# Shaping a nanobody interface against a DUF1330 domain

The starting design is a 115-residue nanobody that lays its three CDR loops across helical and strand surfaces of its target, a DUF1330 domain-containing protein from the Terrabacteria group. All structures and effects on binding are computed estimates, presumably reasonable but not measured.

Target sequence: MTIYALNLFDIADRDEYLAYSKRSPAEVGKHGGRVVALGQFNDSITGDIEPRKVLILVEWDSREAFDSYRDDPELADLHAHRENGSSSYIWHLFDRLDDLRPLLKIQ

Starting design: QLQLVESGGGLVQAGGSMRLSCAASRNLIGEPMGWHRQAPGKQRELVAKIDFFDTDYADSVKGRFTISRDNTKNTVYLQMNSLKVEDTAVYYCAAVDNATGEEYWGQGTQVTVSS

Backbone model:
């Protein structure tokens, strides 16, 4: 089942995040992912979490595809670049929906 | 399949400006895209490229050409300023599919710079 991976974070070390970003689009693509949105923080309207400056939304073919990217031992150095280059990292997974009916069930 | 369609080429006088567009048939966020050119009797050469983290330019066009991207239109642009006769060529848009590593090319658009 197709999922979205929400990435909200700050860039803590530019050189480390650049090292990650030089390789990660191709590796994400090889593992069945694709970036579907990219954003820079604008403003907080409401919410209980501290805002992060970067938004990246990734669509993955399946949970297994995401797990394969996250857990690939040949990508351990790449993931180290992500961790060293970022801070306050939120990485949440969501099932893709066609509409809100599954969440709004009414008898 | 991914389709790339170039537009914006034509005839321009030396010193003039021209903007090329490359419209993709799908979202290419995070996928490398670029412009190449081929003059008659010459090898095709990279002009400019843009990817997720950087841009790069051939030495012959630095400071005169600018590549940019509008992801809401799935479009990459090449702004060409201070055009020279030696910039005359067919300009091709290219992209790399991250999932497969395959390269995709547009049909090309002719740019002719007259003195």
């Amino acid at each position: 089942m197709t999922i979205y991976a929400l990435n909200l974070f700050d860039i803590a070390d530019r050189d480390e995040y650049l090292a990650y970003s030089k390789r990660s689009p191709a590796e994400v693509g090889k593992h069945g992912g694709r970036v579907v949105a990219l954003g820079q923080f604008n403003d907080s309207i409401t919410g209980d979490i501290e805002p992060r400056k970067v938004l990246i939304l990734v669509e993955w073919d399946s949970r297994e595809a995401f797990d394969s990217y996250r857990d690939d031992p040949e990508l351990a150095d790449l993931h180290a670049h992500r961790e060293n280059g970022s801070s306050s990292y939120i990485w949440h997974l969501f099932d893709r929906l066609d509409d809100l009916r599954p969440l709004l069930k009414i008898q | 399949q991914l389709q790339l369609v170039e537009s914006g080429g034509g005839l321009v006088q030396a010193g003039g400006s021209m903007r090329l567009s490359c419209a993709a048939s799908r979202n290419l966020i995070g996928e490398p895209m670029g412009w190449h050119r081929q003059a008659p009797g010459k090898q095709r050469e990279l002009v400019a490229k843009i990817d997720f983290f950087d841009t790069d330019y051939a030495d012959s066009v630095k400071g005169r050409f600018t590549i940019s991207r509008d992801n809401t239109k799935n479009t990459v642009y090449l702004q060409m300023n201070s055009l020279k006769v030696e910039d005359t060529a067919v300009y091709y848009c290219a992209a790399v599919d991250n999932a497969t590593g395959e390269e995709y090319w547009g049909q090309g658009t002719q740019v002719t710079v007259s003195s």

Numbering is sequential along each chain and follows no antibody scheme. In CDR1, the binder's Ile29 rests on target strand residues Val35 and Val36. In CDR2, Phe52 spans target Pro25 and Leu38, while Phe53 lies along the target's helix at Leu18, Ser21 and Lys22. In CDR3, Asn98 meets target Pro25 and Ala26. Each trial alters the best design so far, called the working design, and is compared with it.

## The loops around target Pro25

In trial 1, G30A/N98M sharply reduces predicted binding. Beforehand, binder Gly30 grazes target Pro25 and binder Asn98 sits against target Pro25 and Ala26; afterwards the nanobody has no reliable placement. Both changes add bulk near the same proline, so crowding is plausible, but their effects cannot be separated.

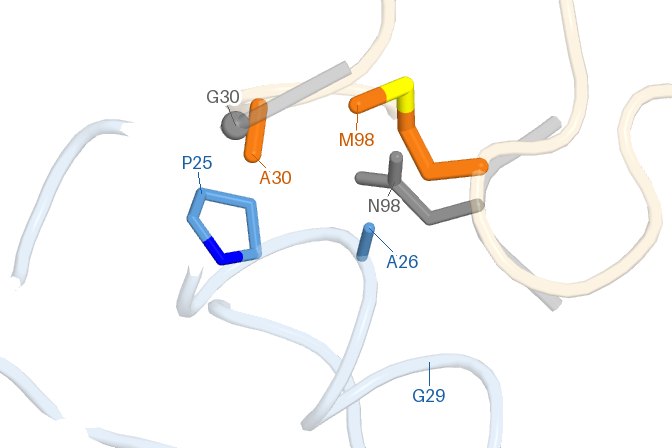
G30A and N98M beside target Pro25, Ala26 and Gly29, with old side chains gray, new ones orange and target residues blue. Dashes in these pictures mark polar contacts in a single prediction; the text counts only contacts that most of the models share.

Trial 2, F52I/G101Q, is expected to strengthen the complex. Binder Ile52 keeps the contacts that phenylalanine makes with target Pro25 and Leu38, so this nonpolar patch apparently needs no ring. Binder Gln101 reaches target Lys30, whereas glycine has no steady partner. Either change could supply the gain, and both enter the working design.

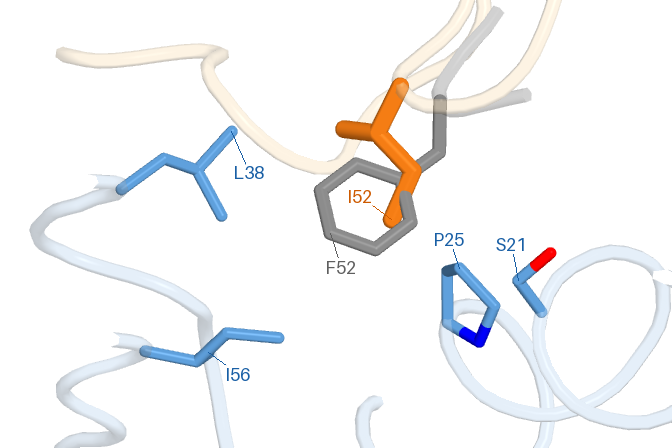
F52I among target Ser21, Pro25, Leu38 and Ile56.

## CDR1 and the target strand

Grafting I29K onto the working design in trial 3 greatly loosens its predicted grip. Binder Ile29 now nestles against target Val35, Val36 and Leu38, but the lysine variant finds no convincing position. These neighbours are all hydrophobic, and probably offer a charged amine nothing to replace the water it would have to shed.

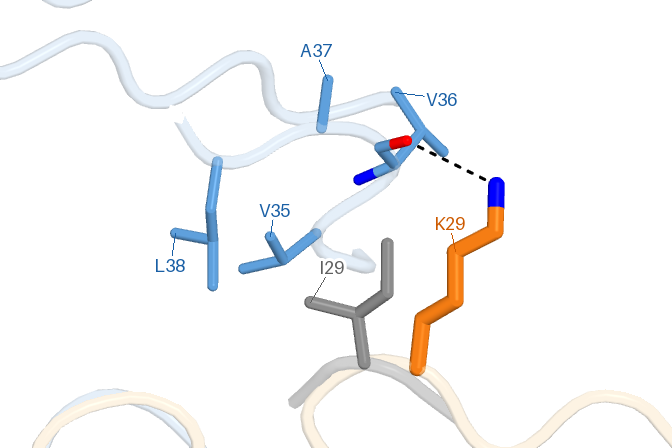
I29K beside target Val35, Val36, Ala37 and Leu38.

In trial 4, the G30M variant's predicted affinity decreases. Where glycine only brushes target Pro25, methionine presses against both Pro25 and Val35. Binder Asn27 also gains a hydrogen bond to the backbone of target Val36, and binder Ile29 reaches target Ala37. These added contacts do not explain the loss; perhaps the loop depends on glycine's backbone freedom. Gly30 stays.

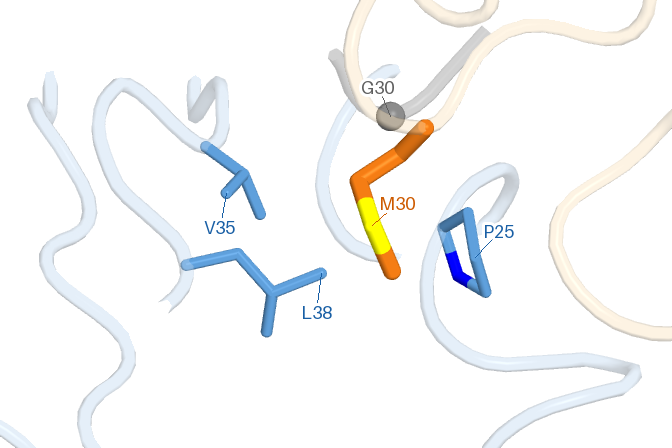
G30M with target Pro25, Val35 and Leu38.

## CDR2 and CDR3 along the helix

What F53H/A99T does in trial 5 is reduce predicted binding. Binder His53 retains target Leu18 and Lys22 but loses phenylalanine's contact with Ser21. Binder Thr99, like alanine, only skims target Gly29 and Lys30. The smaller, more polar ring may suit the helix less well, although the threonine could share responsibility.

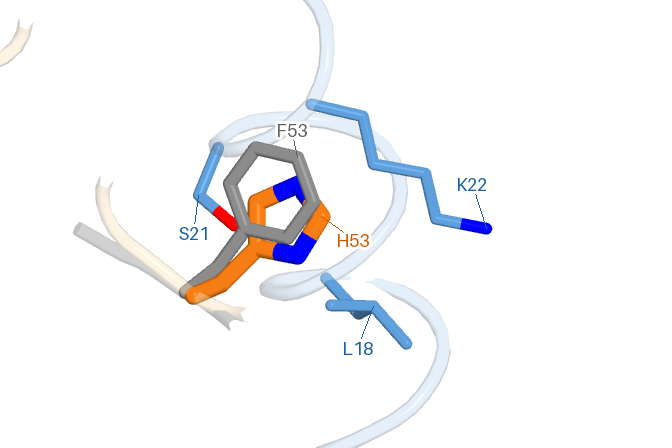
F53H against target Leu18, Ser21 and Lys22.

Trial 6, I52F/F53H/A99L, is expected to weaken the complex severely. It alters binder Ile52 on target Pro25 and Leu38, binder Phe53 on the helix, and binder Ala99 at the rim near target Gly29 and Lys30. No dependable arrangement results. The loss exceeds that of trial 5, which also contains His53, suggesting a further cost from the restored phenylalanine, the leucine or their combination.

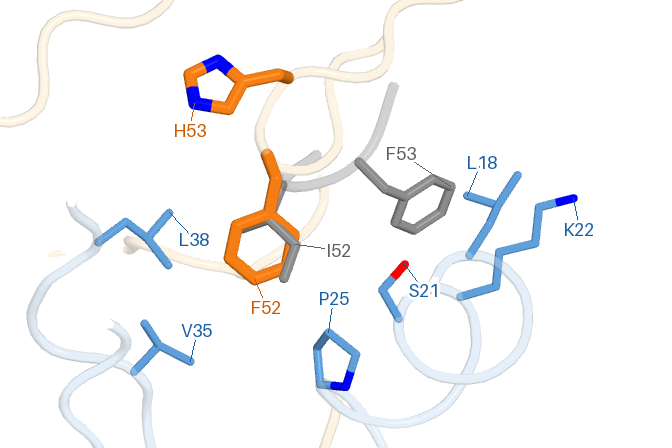
I52F and F53H, laid onto the earlier design's pose, near target Leu18, Ser21, Lys22, Pro25, Val35 and Leu38.

## The strand patch, its rim and the helical face

Introducing I29F in trial 7 loosens the modelled grip drastically. The binder's isoleucine fits against target Val35, Val36 and Leu38, whereas the phenylalanine variant cannot be placed with confidence. Hydrophobicity alone therefore seems insufficient here: a broad, flat ring may not fit a surface that accepts a compact, branched side chain.

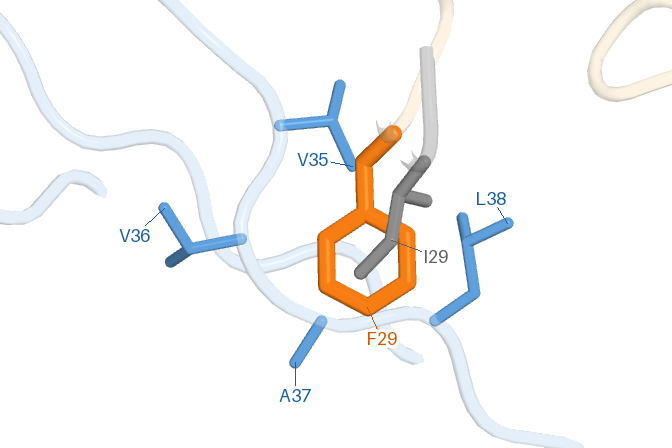
I29F facing target Val35, Val36, Ala37 and Leu38.

In trial 8, the predicted affinity of F53W/N98G/Q101L falls steeply, and the binding geometry becomes uncertain. The changes enlarge the ring beside target Leu18, Ser21 and Lys22, remove the side chain that meets Pro25 and Ala26, and replace the amide next to Lys30 with hydrocarbon. Any of them could upset the fit along the helix.

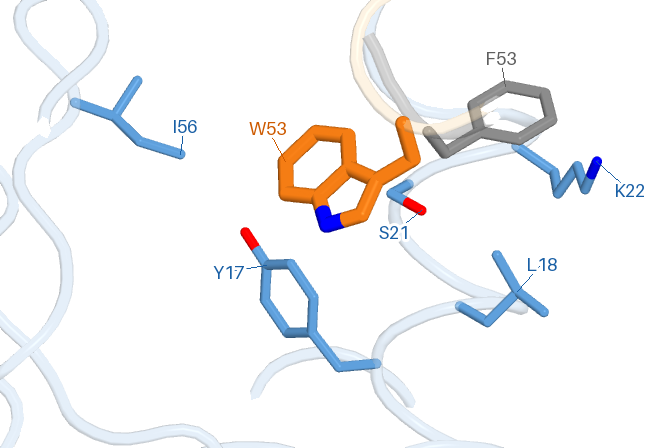
F53W among target Tyr17, Leu18, Ser21, Lys22 and Ile56.

In trial 9, N27V does essentially nothing to predicted binding. Binder Asn27 makes only glancing contact with target Val35 and Val36, and valine makes no lasting contact at all. There is apparently little to lose at this edge of the interface. The working design remains that of trial 2.

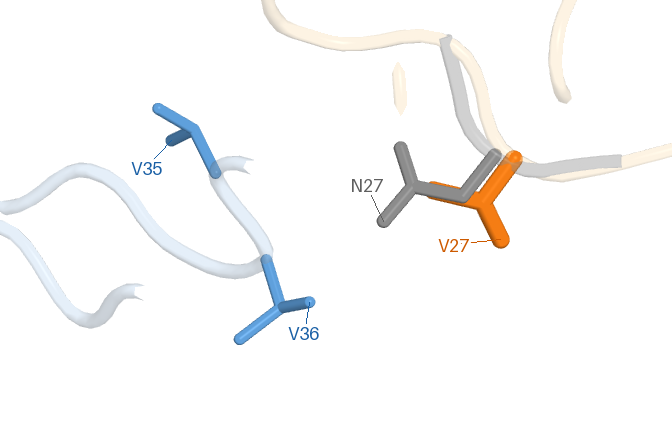
N27V near target Val35 and Val36.

Trial 10, I29Y/F53W/N98D, is expected to weaken the complex greatly. The original binder residues cover the strand, the helix around target Ser21, and target Pro25 and Ala26, respectively; the variant has no well-defined seat. Tyrosine may meet the same shape problem as phenylalanine in trial 7, but the larger ring at 53 and the new charge at 98 are also candidates.

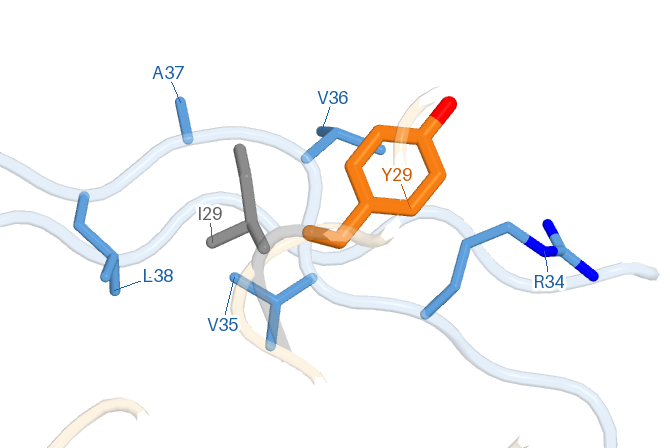
I29Y, laid onto the earlier design's pose, beside target Arg34, Val35, Val36, Ala37 and Leu38.

Placing F53D in the working design in trial 11 badly loosens its predicted hold. Binder Phe53 covers target Leu18, Ser21 and Lys22, and with aspartate no trustworthy complex emerges. A nearby lysine might seem to invite an acid, but much of a lysine side chain is hydrocarbon. Together with target Leu18, it probably presents a largely nonpolar surface to this position.

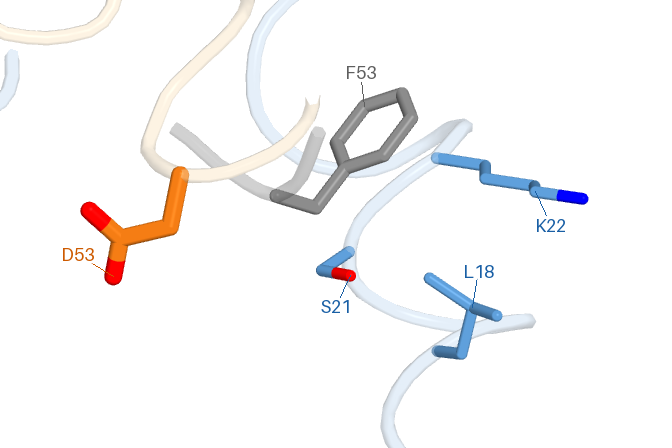
F53D, laid onto the earlier design's pose, with target Leu18, Ser21 and Lys22.

In trial 12, the N27M/L28T/V96F variant's predicted affinity increases. Binder Met27 settles against target Val36, which asparagine only brushes. Binder positions 28 and 96 have no steady target contact before or after, so any contribution from them is presumably indirect, perhaps through loop shape. This trial alone cannot assign the credit, and all three changes are carried forward.

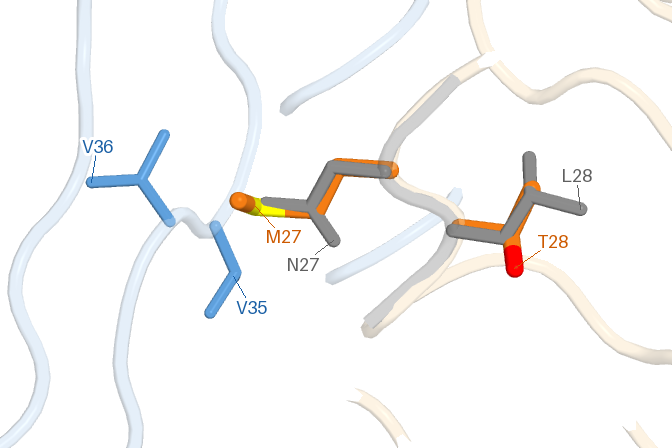
N27M and L28T near target Val35 and Val36.

## Contacts across the three loops

In trial 13, I52L/F53S/N98Q reduces predicted binding by a wide margin. In the new working design, binder Ile52 touches target Pro25, binder Phe53 covers target Leu18, Ser21 and Lys22, and binder Asn98 meets target Pro25 and Ala26. The variant has no settled orientation. Serine gives up considerable nonpolar surface, though the two conservative changes also alter shape and may matter.

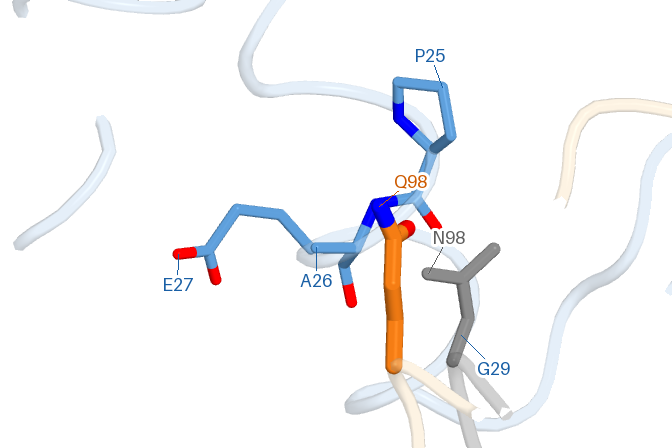
N98Q, laid onto the earlier design's pose, beside target Pro25, Ala26, Glu27 and Gly29.

Trial 14, I29Q/F53L/A99T, is expected to leave the complex much weaker, and no clear binding mode remains. Glutamine brings a polar amide to target Val35, Val36 and Leu38, a likely mismatch. Because the changes arrive together, the result says little about binder Leu53 on the helix or Thr99 near target Gly29.

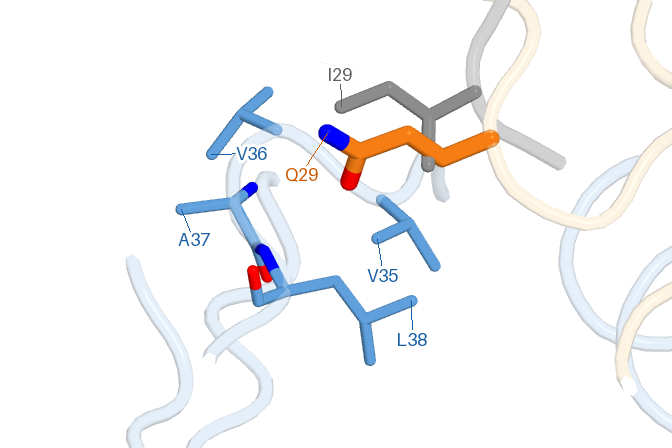
I29Q with target Val35, Val36, Ala37 and Leu38.

## Side chains facing target Val36 and Lys22

Grafting M27N onto the working design in trial 15 leaves its predicted grip about the same. Methionine's contact with target Val36 gives way to a hydrogen bond from asparagine to the backbone of target Val35. This reversion suggests that the gain in trial 12 owes more to L28T, V96F or both, even though methionine makes the visible contact. Met27 is retained.

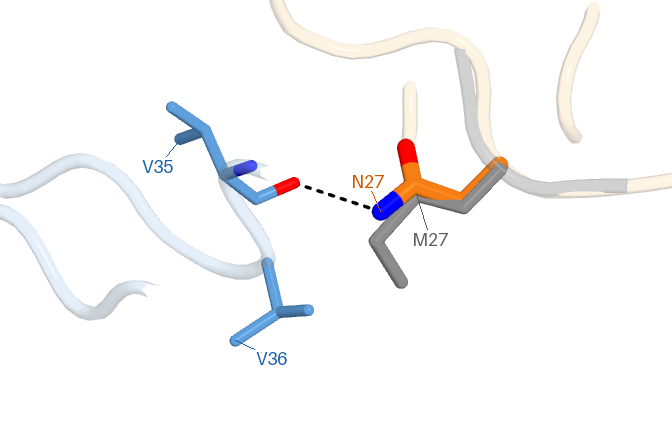
M27N beside target Val35 and Val36.

In trial 16, the F53E variant's computed affinity drops sharply. With the ring gone from target Leu18, Ser21 and Lys22, the nanobody's position is unresolved. Glutamate reaches farther than aspartate yet fares similarly, which suggests that the difficulty lies in the charge more than the length.

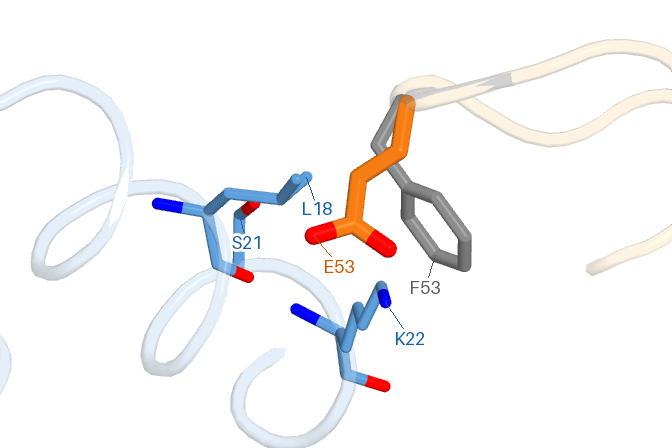
F53E, laid onto the earlier design's pose, against target Leu18, Ser21 and Lys22.

In trial 17, I29M greatly reduces predicted binding. Isoleucine's fit against target Val35, Val36 and Leu38 gives way to an ill-defined complex. Methionine is nonpolar and similar in volume, but unbranched and more flexible. Taken with the lysine and phenylalanine results, this points to a need for isoleucine's particular shape.

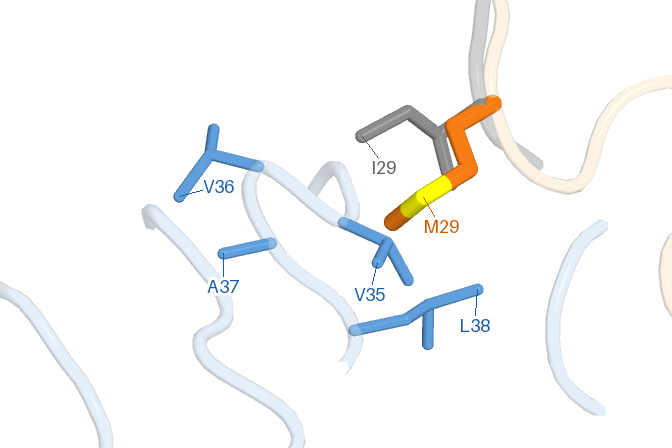
I29M, laid onto the earlier design's pose, facing target Val35, Val36, Ala37 and Leu38.

Trial 18, F53V, is expected to strengthen the complex. Although smaller than phenylalanine, binder Val53 still contacts target Leu18, Ser21 and Lys22, and its neighbour Ile52 regains contact with target Leu38. A compact nonpolar side chain may let CDR2 sit more snugly while still covering the helix. The change is kept.

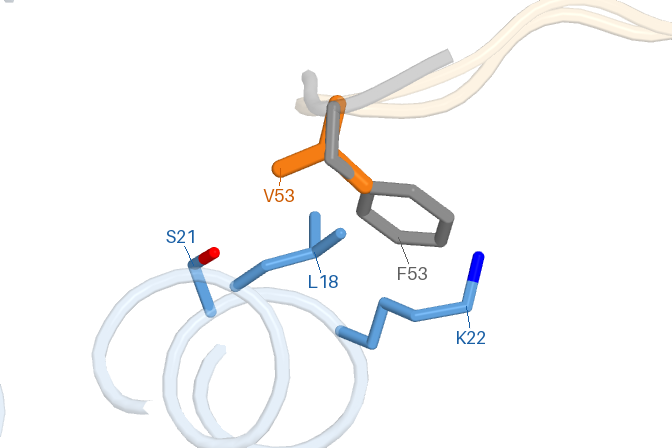
F53V with target Leu18, Ser21 and Lys22.

## The whole interface

The best design overall comes from trial 18 and carries N27M/L28T/F52I/F53V/V96F/G101Q. Its predicted binding is far better than that of the starting design, and its interface is modelled with confidence.

Final design: QLQLVESGGGLVQAGGSMRLSCAASRMTIGEPMGWHRQAPGKQRELVAKIDIVDTDYADSVKGRFTISRDNTKNTVYLQMNSLKVEDTAVYYCAAFDNATQEEYWGQGTQVTVSS

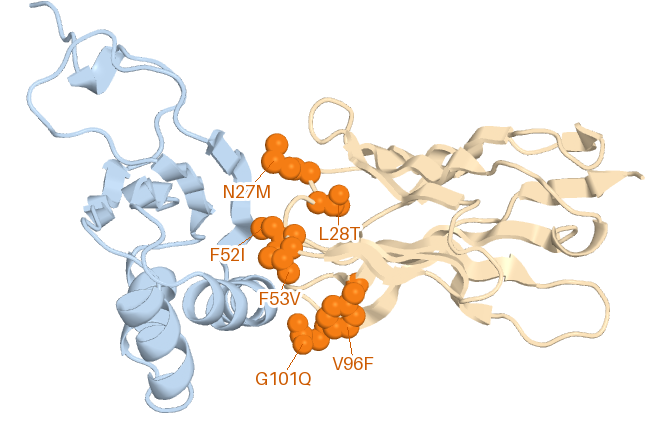
The whole final complex, with the target pale blue, the binder pale orange and side chains that differ from the start as orange spheres.

The predictions favor compact, branched hydrophobic side chains at the centre of the binder's interface: Ile29 on target Val35, Val36 and Leu38, Ile52 between target Pro25 and Leu38, and Val53 on target Leu18, Ser21 and Lys22. Single changes support the choices at 29 and 53, while Ile52 shares its evidence with Gln101.

Polar binder residues complete the modelled site. Asp54 forms a salt bridge with target Lys22, Asn98 lies against target Pro25 and Ala26 and hydrogen-bonds to the proline's backbone, and Gln101 leans on target Lys30. None is tested alone. At the rim, binder position 27 accepts methionine or asparagine, and Thr28 and Phe96 appear worth keeping together despite lacking steady target contacts.

The predictions disfavor lysine, phenylalanine or methionine at binder position 29, an acid at 53, and methionine in place of Gly30. Against this target they favor closely fitting nonpolar shapes over added bulk, with charge placed beside the hydrophobic patch and kept out of its centre.